# Tuning a nanobody against a putative nickel-responsive regulator

The starting design is a nanobody that sits mainly against a helical stretch of its target, a putative nickel-responsive regulator from Halobacteria. All structures and binding effects described here are computed, not measured. Residues are numbered sequentially along each chain, without an antibody numbering scheme.

Target sequence: MSEDLDRMSVTLPPDLLGDLDGVVDAGDYDSRSEATRDALRAFVTEFNRQTDLAGALSGTVVVLYDHDDADVAAEMTSLQHEFADTIIAVHHVHLRSHLCLESIAVDGDGEDIEALLARLRPLKGVQQVKLTVVEVDSETDHHS

Starting nanobody: EVQLVESGGGLVQAGGSLRLSCVASGITLGNNYLAWYRQPPGNERDWVATILRERIDYADSVKGRFTVSRDNAKNTLYLQMNSLEPEDTATYYCWDNKYQIWGQGTLVTVSS

Backbone model:
């Protein structure tokens, strides 16, 4: 207990700070610091989950990208073929202007899913890559 | 400070070999998804090879000629390039997926 806490300072947009105060009130937190620590813990946990996947899992990968980059579109097609054993469904959505959203349902080994994510993130034109993992009890893993 | 630093590039004749190194500092490469990319002059960055734990994948254009390896004791990722062709001329970059960082690149020029 003698090694307690370190300090950091951040600046926030006023709107975000106001939103944080709303969360403090609604979430029954004792302080901004308590709410912030919970937010940081969740962020670090999610970051590590998406970059150190293990075991069999199922989920959805969401990719937001700029369609005007021809290399991105061609590479997306190539990746869908390369990861055909892991990808179970793909939905392609034209949002607006040049933006496209790919929703990629995945099921398989975490290393294969991690490899797919890692091939998507550095592509020019890709703006966001997110994975949502579905928590499945052991008896319902790998639905046919 | 987290950095990736590539080295080993240079001028080599077609058919020759080079070994590139990517040394990490401020992080441990360990089990991270690591990759080599290359950017030919005037073109986009192309994927070359990846290593994730024991999984290694190569682009078709380099398969059989290039070999990726990792030495965790030296915190270094390697790319052994054999049977080099003029089309392999590019700046080669290493990439760490966990921290989403690029190295500064090392230039490889293959002359005919």
């Amino acid at each position: 207990m003698s090694e307690d806490l370190d300090r950091m300072s951040v600046t926030l947009p006023p709107d975000l700070l106001g939103d944080l105060d709303g969360v403090v009130d609604a979430g029954d937190y004792d302080s901004r610091s308590e709410a912030t620590r919970d937010a940081l813990r969740a962020f670090v946990t999610e970051f590590n989950r998406q970059t150190d996947l293990a075991g069999a899992l199922s989920g959805t990968v969401v990719v937001l990208y700029d369609h005007d980059d021809a290399d991105v579109a061609a590479e997306m097609t190539s990746l869908q073929h390369e990861f055909a054993d892991t990808i179970i469904a793909v939905h392609h959505v034209h949002l607006r202007s040049h933006l496209c959203l790919e929703s990629i349902a995945v099921d398989g080994d975490g290393e294969d899913i991690e490899a797919l994510l890692a091939r998507l993130r550095p592509l020019k034109g890709v703006q966001q890559v997110k994975l949502t993992v579905v928590e499945v009890d052991s008896e319902t893993d790998h639905h046919s | 400070e987290v950095q990736l630093v590539e080295s080993g590039g240079g001028l080599v004749q077609a058919g020759g070999s080079l070994r590139l190194s990517c040394v990490a500092s401020g992080i441990t490469l360990g089990n991270n998804y690591l990759a080599w990319y290359r950017q030919p002059p005037g073109n986009e960055r192309d994927w070359v090879a990846t290593i994730l734990r024991e999984r290694i994948d190569y682009a078709d254009s380099v398969k059989g000629r290039f070999t990726v390896s990792r030495d965790n004791a030296k915190n270094t990722l390697y790319l052994q390039m054999n049977s080099l062709e003029p089309e392999d001329t590019a700046t080669y970059y290493c990439w760490d997926n966990k921290y989403q960082i690029w190295g500064q690149g090392t230039l490889v020029t293959v002359s005919s």

The nanobody's CDR2 loop faces an acidic patch, where its Arg53 and Arg55 form salt bridges and Leu52 lies against two target glutamates. In CDR1, Tyr33 covers the target's Ala115 and Ala118. CDR3 spans the target's Phe47, Thr51, Ala118, Arg121 and Pro122. The framework joins in too, with Trp47 against the target's Arg119, Trp102 against its Pro122, and Glu44 paired with its Lys124. Each mutant alters the nanobody and is compared with the running best, initially this design.

1. On a quick pass, L52H is predicted to hurt binding. The binder's Leu52 rests against the target's Glu111 and Glu114, whose side chains offer short hydrocarbon stems beneath their charged tips. Histidine replaces that greasy contact with a flat, polar ring, which may suit the stems less well. The mutant has no reliable placement on the target, so its own contacts are unknown.

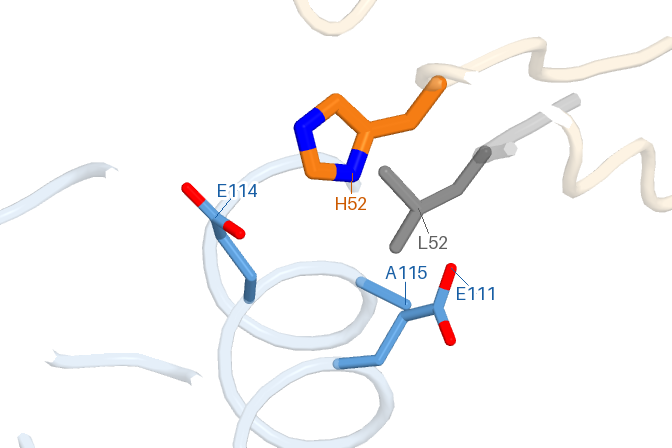
L52H near the target's Glu111, Glu114 and Ala115, with the old side chain in gray, the new one in orange and target residues in blue. The close-ups each come from a single predicted structure, whose polar contacts are dashed; some don't hold up in repeat predictions, and the text doesn't count them.

2. The L52F mutant, modelled with the target, is seemingly a weaker binder. Phenylalanine keeps the position hydrophobic but brings a larger, rigid ring to the target's Glu111 and Glu114. The docking again becomes uncertain, suggesting that hydrophobicity alone is not enough here.

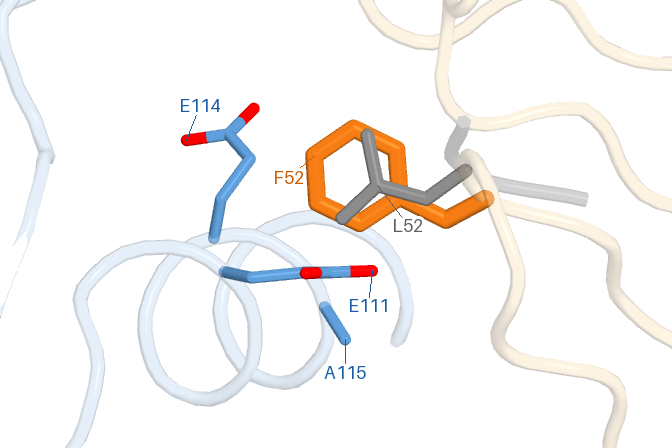
L52F beside the target's Glu111, Glu114 and Ala115.

3. The predicted effect of N97F on binding is negative. The binder's Asn97, in CDR3, touches the target's Ala118 and hydrogen-bonds to its Arg121. Phenylalanine adds bulk and has no side-chain oxygen to accept that bond, which may be why no dependable arrangement of the complex emerges.

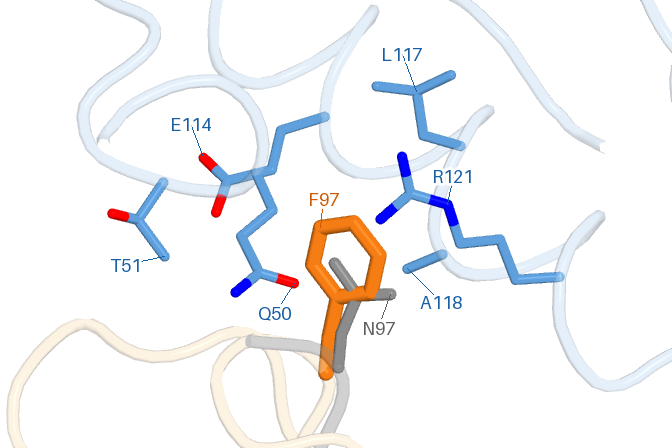
N97F with nearby target residues, including Thr51, Ala118 and Arg121.

4. Bearing R53G, the nanobody is expected to bind less strongly. Its Arg53 forms salt bridges with three target acids, Asp52, Glu111 and Glu114, and also leans against Glu111. Glycine removes the whole side chain and may loosen the loop as well. The mutant's position on the target is left unresolved.

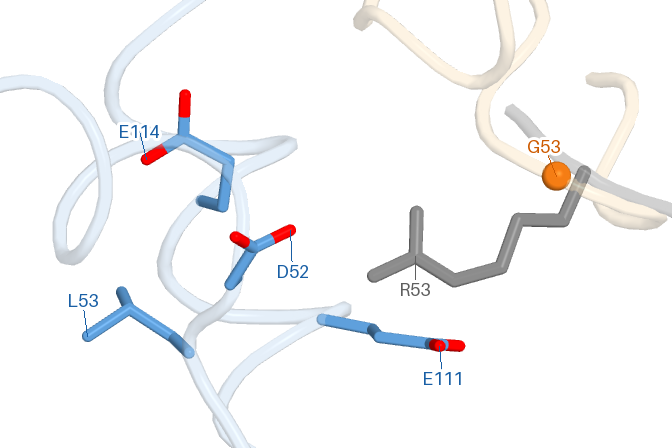
R53G and the target's Asp52, Leu53, Glu111 and Glu114.

5. At first look, K98E seems to hurt modelled binding. The binder's Lys98 lies along the target's Phe47 and Thr51, a packing contact that suits lysine's long hydrocarbon chain. Glutamate is shorter and brings negative charge near the target's Glu114. Either change could matter, and with no trustworthy model of the complex they cannot be separated.

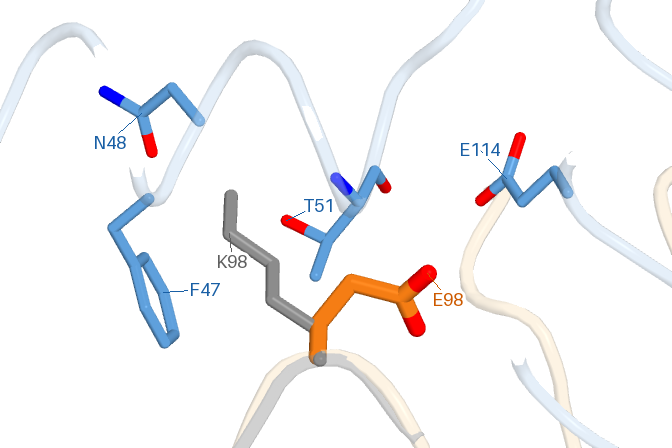
K98E laid onto the earlier design's pose, near the target's Phe47, Asn48, Thr51 and Glu114.

6. In complex with the target, the R53E mutant is predicted to be a weaker binder. The substitution puts an acid where the binder's arginine bridged the target's Asp52, Glu111 and Glu114. Attraction presumably turns into repulsion, and the nanobody finds no convincing place to sit.

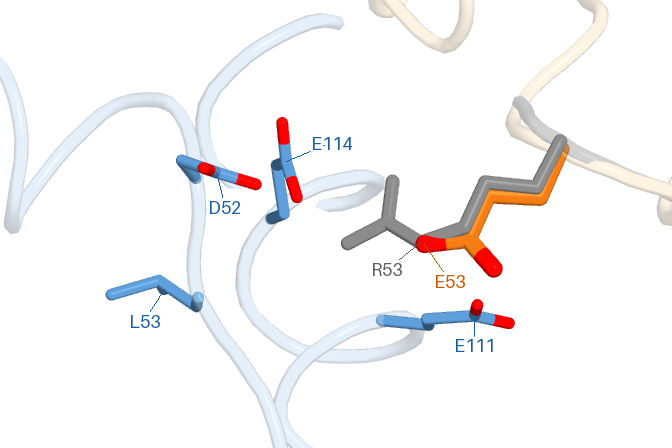
R53E laid onto the earlier design's pose, by the target's Asp52, Leu53, Glu111 and Glu114.

7. N97K has a negative computed effect on binding. The binder's Asn97 has an amide oxygen to offer the target's Arg121, whereas lysine cannot accept a hydrogen bond there and shares arginine's positive charge. That mismatch is a plausible cause, although the docking is too uncertain to confirm it.

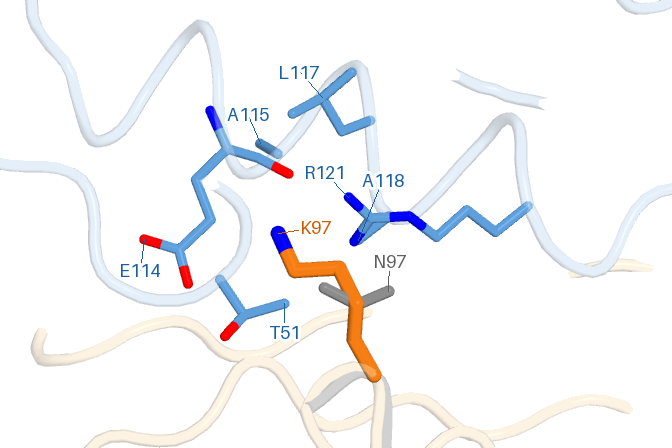
N97K laid onto the earlier design's pose, with target residues including Glu114, Ala118 and Arg121.

8. With L52I, the nanobody is predicted to hold the target less tightly. Isoleucine matches leucine in size and greasiness but branches closer to the backbone. Even this small change leaves the complex poorly defined, hinting that the fit against the target's Glu111 and Glu114 depends on shape.

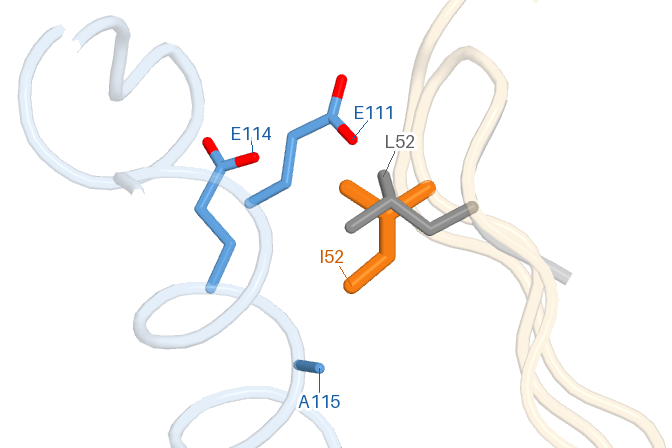
L52I next to the target's Glu111, Glu114 and Ala115.

9. A quick check of R53S predicts weaker binding. Serine can hydrogen-bond, but it is short and neutral, a poor stand-in for an arginine that reaches three target carboxylates. No reliable binding geometry appears. Together with glycine and glutamate, it suggests that the position needs reach and positive charge. The starting design remains the running best.

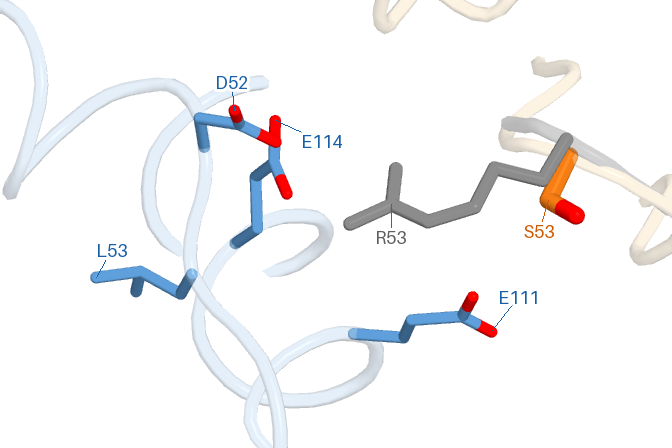
R53S laid onto the earlier design's pose, near the target's Asp52, Leu53, Glu111 and Glu114.

10. The N97D mutant, as modelled, appears to be a far stronger binder. Aspartate has nearly the same shape as asparagine and keeps the contact with the target's Ala118. It also nestles against the target's Arg121, and the former hydrogen bond becomes a salt bridge. Adding a complementary charge without adding bulk probably explains the gain. N97D becomes the running best.

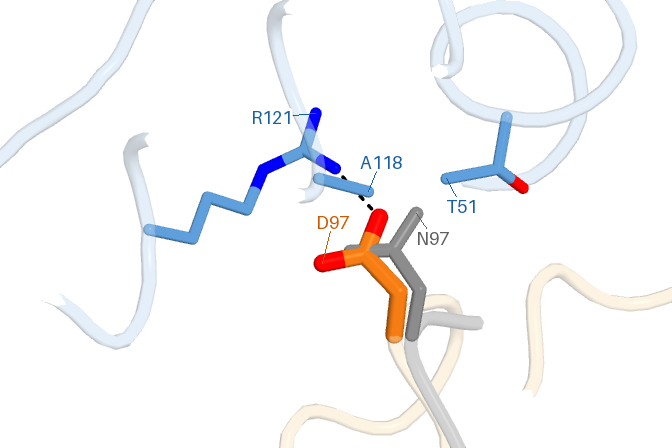
N97D among the target's Thr51, Ala118 and Arg121.

11. The predicted effect of D97T is strongly negative. Threonine is small and polar, but it lacks the charge that pairs the binder's Asp97 with the target's Arg121, and the complex loses its well-defined arrangement. This supports the salt bridge as the source of aspartate's advantage, so Asp97 stays.

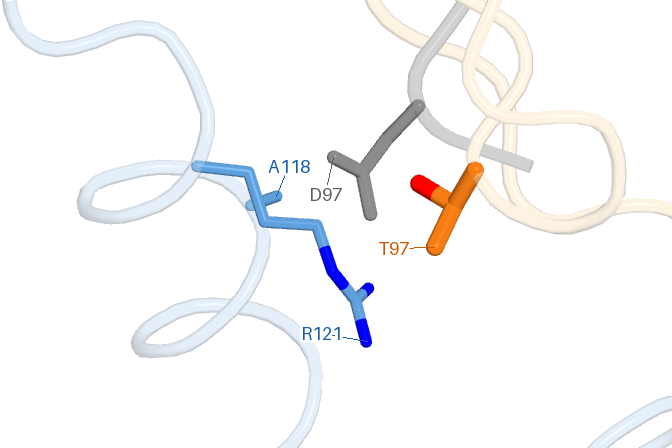
D97T facing the target's Ala118 and Arg121.

12. Bearing L52F, this time alongside Asp97, the nanobody is expected to bind less strongly than the running best. The ring lies against the target's Glu111 and Glu114, as leucine does. Elsewhere, the binder's Trp95 gains contact with the target's Arg121, but its Arg53 loses the salt bridge to Glu114. The larger side chain may disturb its neighbor, at a cost the new contact does not repay.

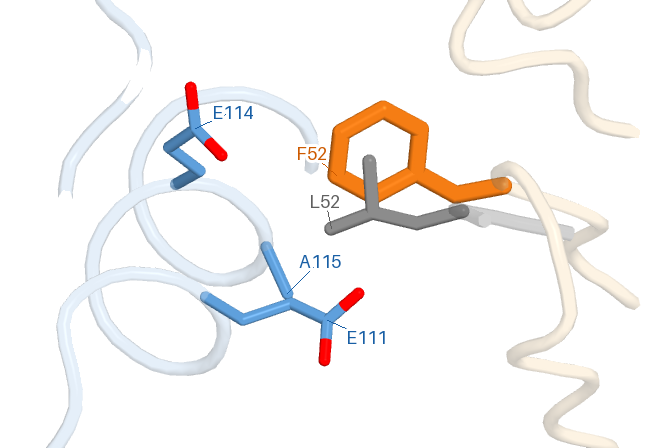
L52F in the Asp97 design, with the target's Glu111, Glu114 and Ala115.

13. On a first pass, L52P seems to hurt predicted binding. Proline gives up leucine's contacts with the target's Glu111 and Glu114 and makes no lasting ones of its own. The binder's Tyr33 now hydrogen-bonds to the backbone of Glu111 and touches Glu114, while its Trp95 meets the target's Arg121. These gains apparently fall short of replacing leucine's fit, and proline may also constrain the loop.

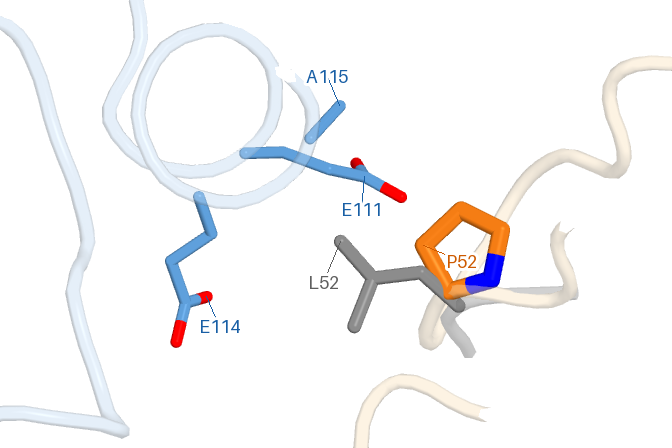
L52P close to the target's Glu111, Glu114 and Ala115.

14. Modelled with the target, the E54S mutant is seemingly a stronger binder. The binder's Glu54 makes no consistent contact with the target, whereas serine hydrogen-bonds to the target's Glu111. The substitution also removes a negative charge from a loop facing an acidic patch, and both effects may help. E54S joins N97D in the running best.

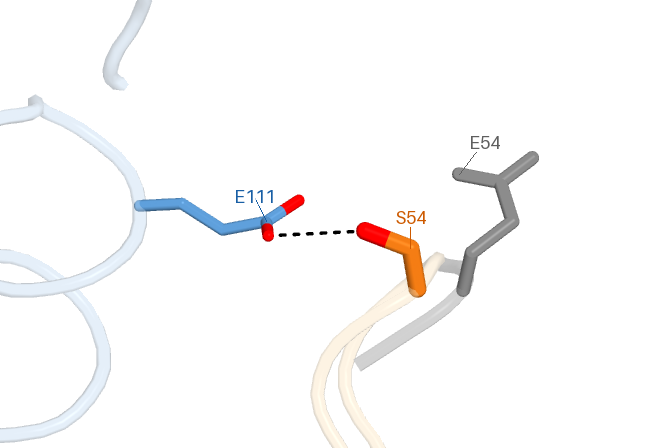
E54S beside the target's Glu111.

15. The computed effect of Y33V on binding is positive. The binder's Tyr33 covers the target's Ala115 and Ala118, while the smaller valine touches Glu114 instead. CDR2 shifts its contacts too: Arg53 and Ser54 gain backbone hydrogen bonds to the target's Glu111, and Arg55 settles against Asp112. In exchange, Arg53 loses its packing and salt bridge with Glu111, and Arg55 leaves Ala115. Removing the ring may let the loop seat better, though the mixed contact changes do not settle the cause. Y33V is carried forward.

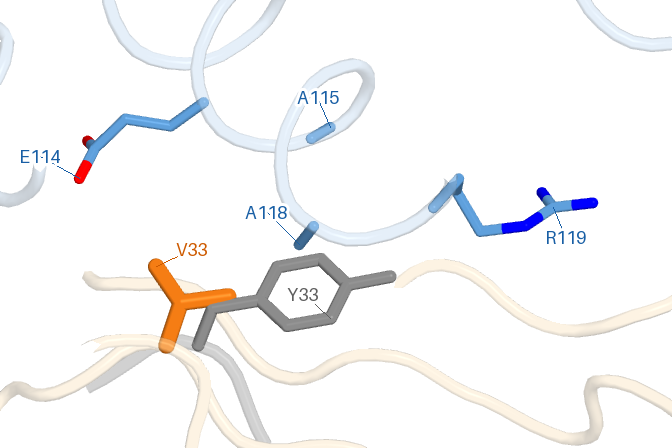
Y33V with the target's Glu114, Ala115, Ala118 and Arg119.

The best design overall combines Y33V+E54S+N97D. It is predicted to bind far better than the start, and its interface is modelled with confidence.

Final nanobody: EVQLVESGGGLVQAGGSLRLSCVASGITLGNNVLAWYRQPPGNERDWVATILRSRIDYADSVKGRFTVSRDNAKNTLYLQMNSLEPEDTATYYCWDDKYQIWGQGTLVTVSS

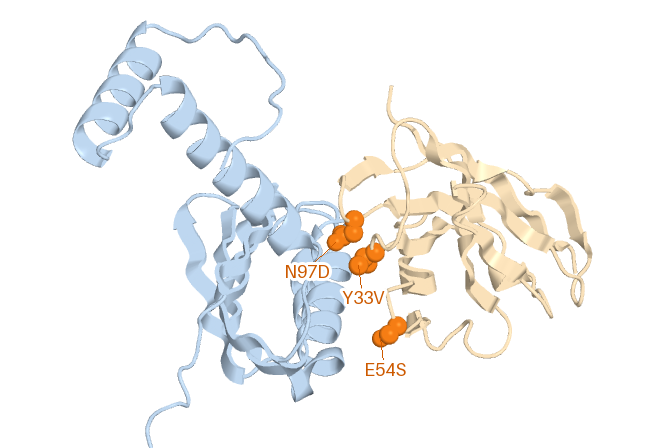
The whole final complex, with the target in pale blue, the binder in pale orange and the side chains that differ from the start as orange spheres.

For this target, the predictions favor a binder that matches charges on both sides of the site. The target's Arg121 wants a compact acid, aspartate, at binder position 97. Its acidic patch of Glu111, Asp112 and Glu114 is best met by arginine at 53 and a small hydrogen-bond donor, serine, at 54. Leucine is preferred at 52, valine over tyrosine at 33, and lysine over glutamate at 98, against the target's Phe47 and Thr51.

Other binder residues support the modelled interface, although they were never varied. Arg55 pairs with the target's Asp112, Trp47 meets its Arg119, Tyr99 meets its Phe47 and Gln100 meets its Arg121, while Tyr37, Trp95 and Trp102 gather around its Pro122.

The predictions argue against acids at binder positions 53, 54 and 98, against trimming Arg53, and against bulky, positive or uncharged replacements for Asp97. They also discourage reshaping Leu52, where even isoleucine is expected to weaken binding.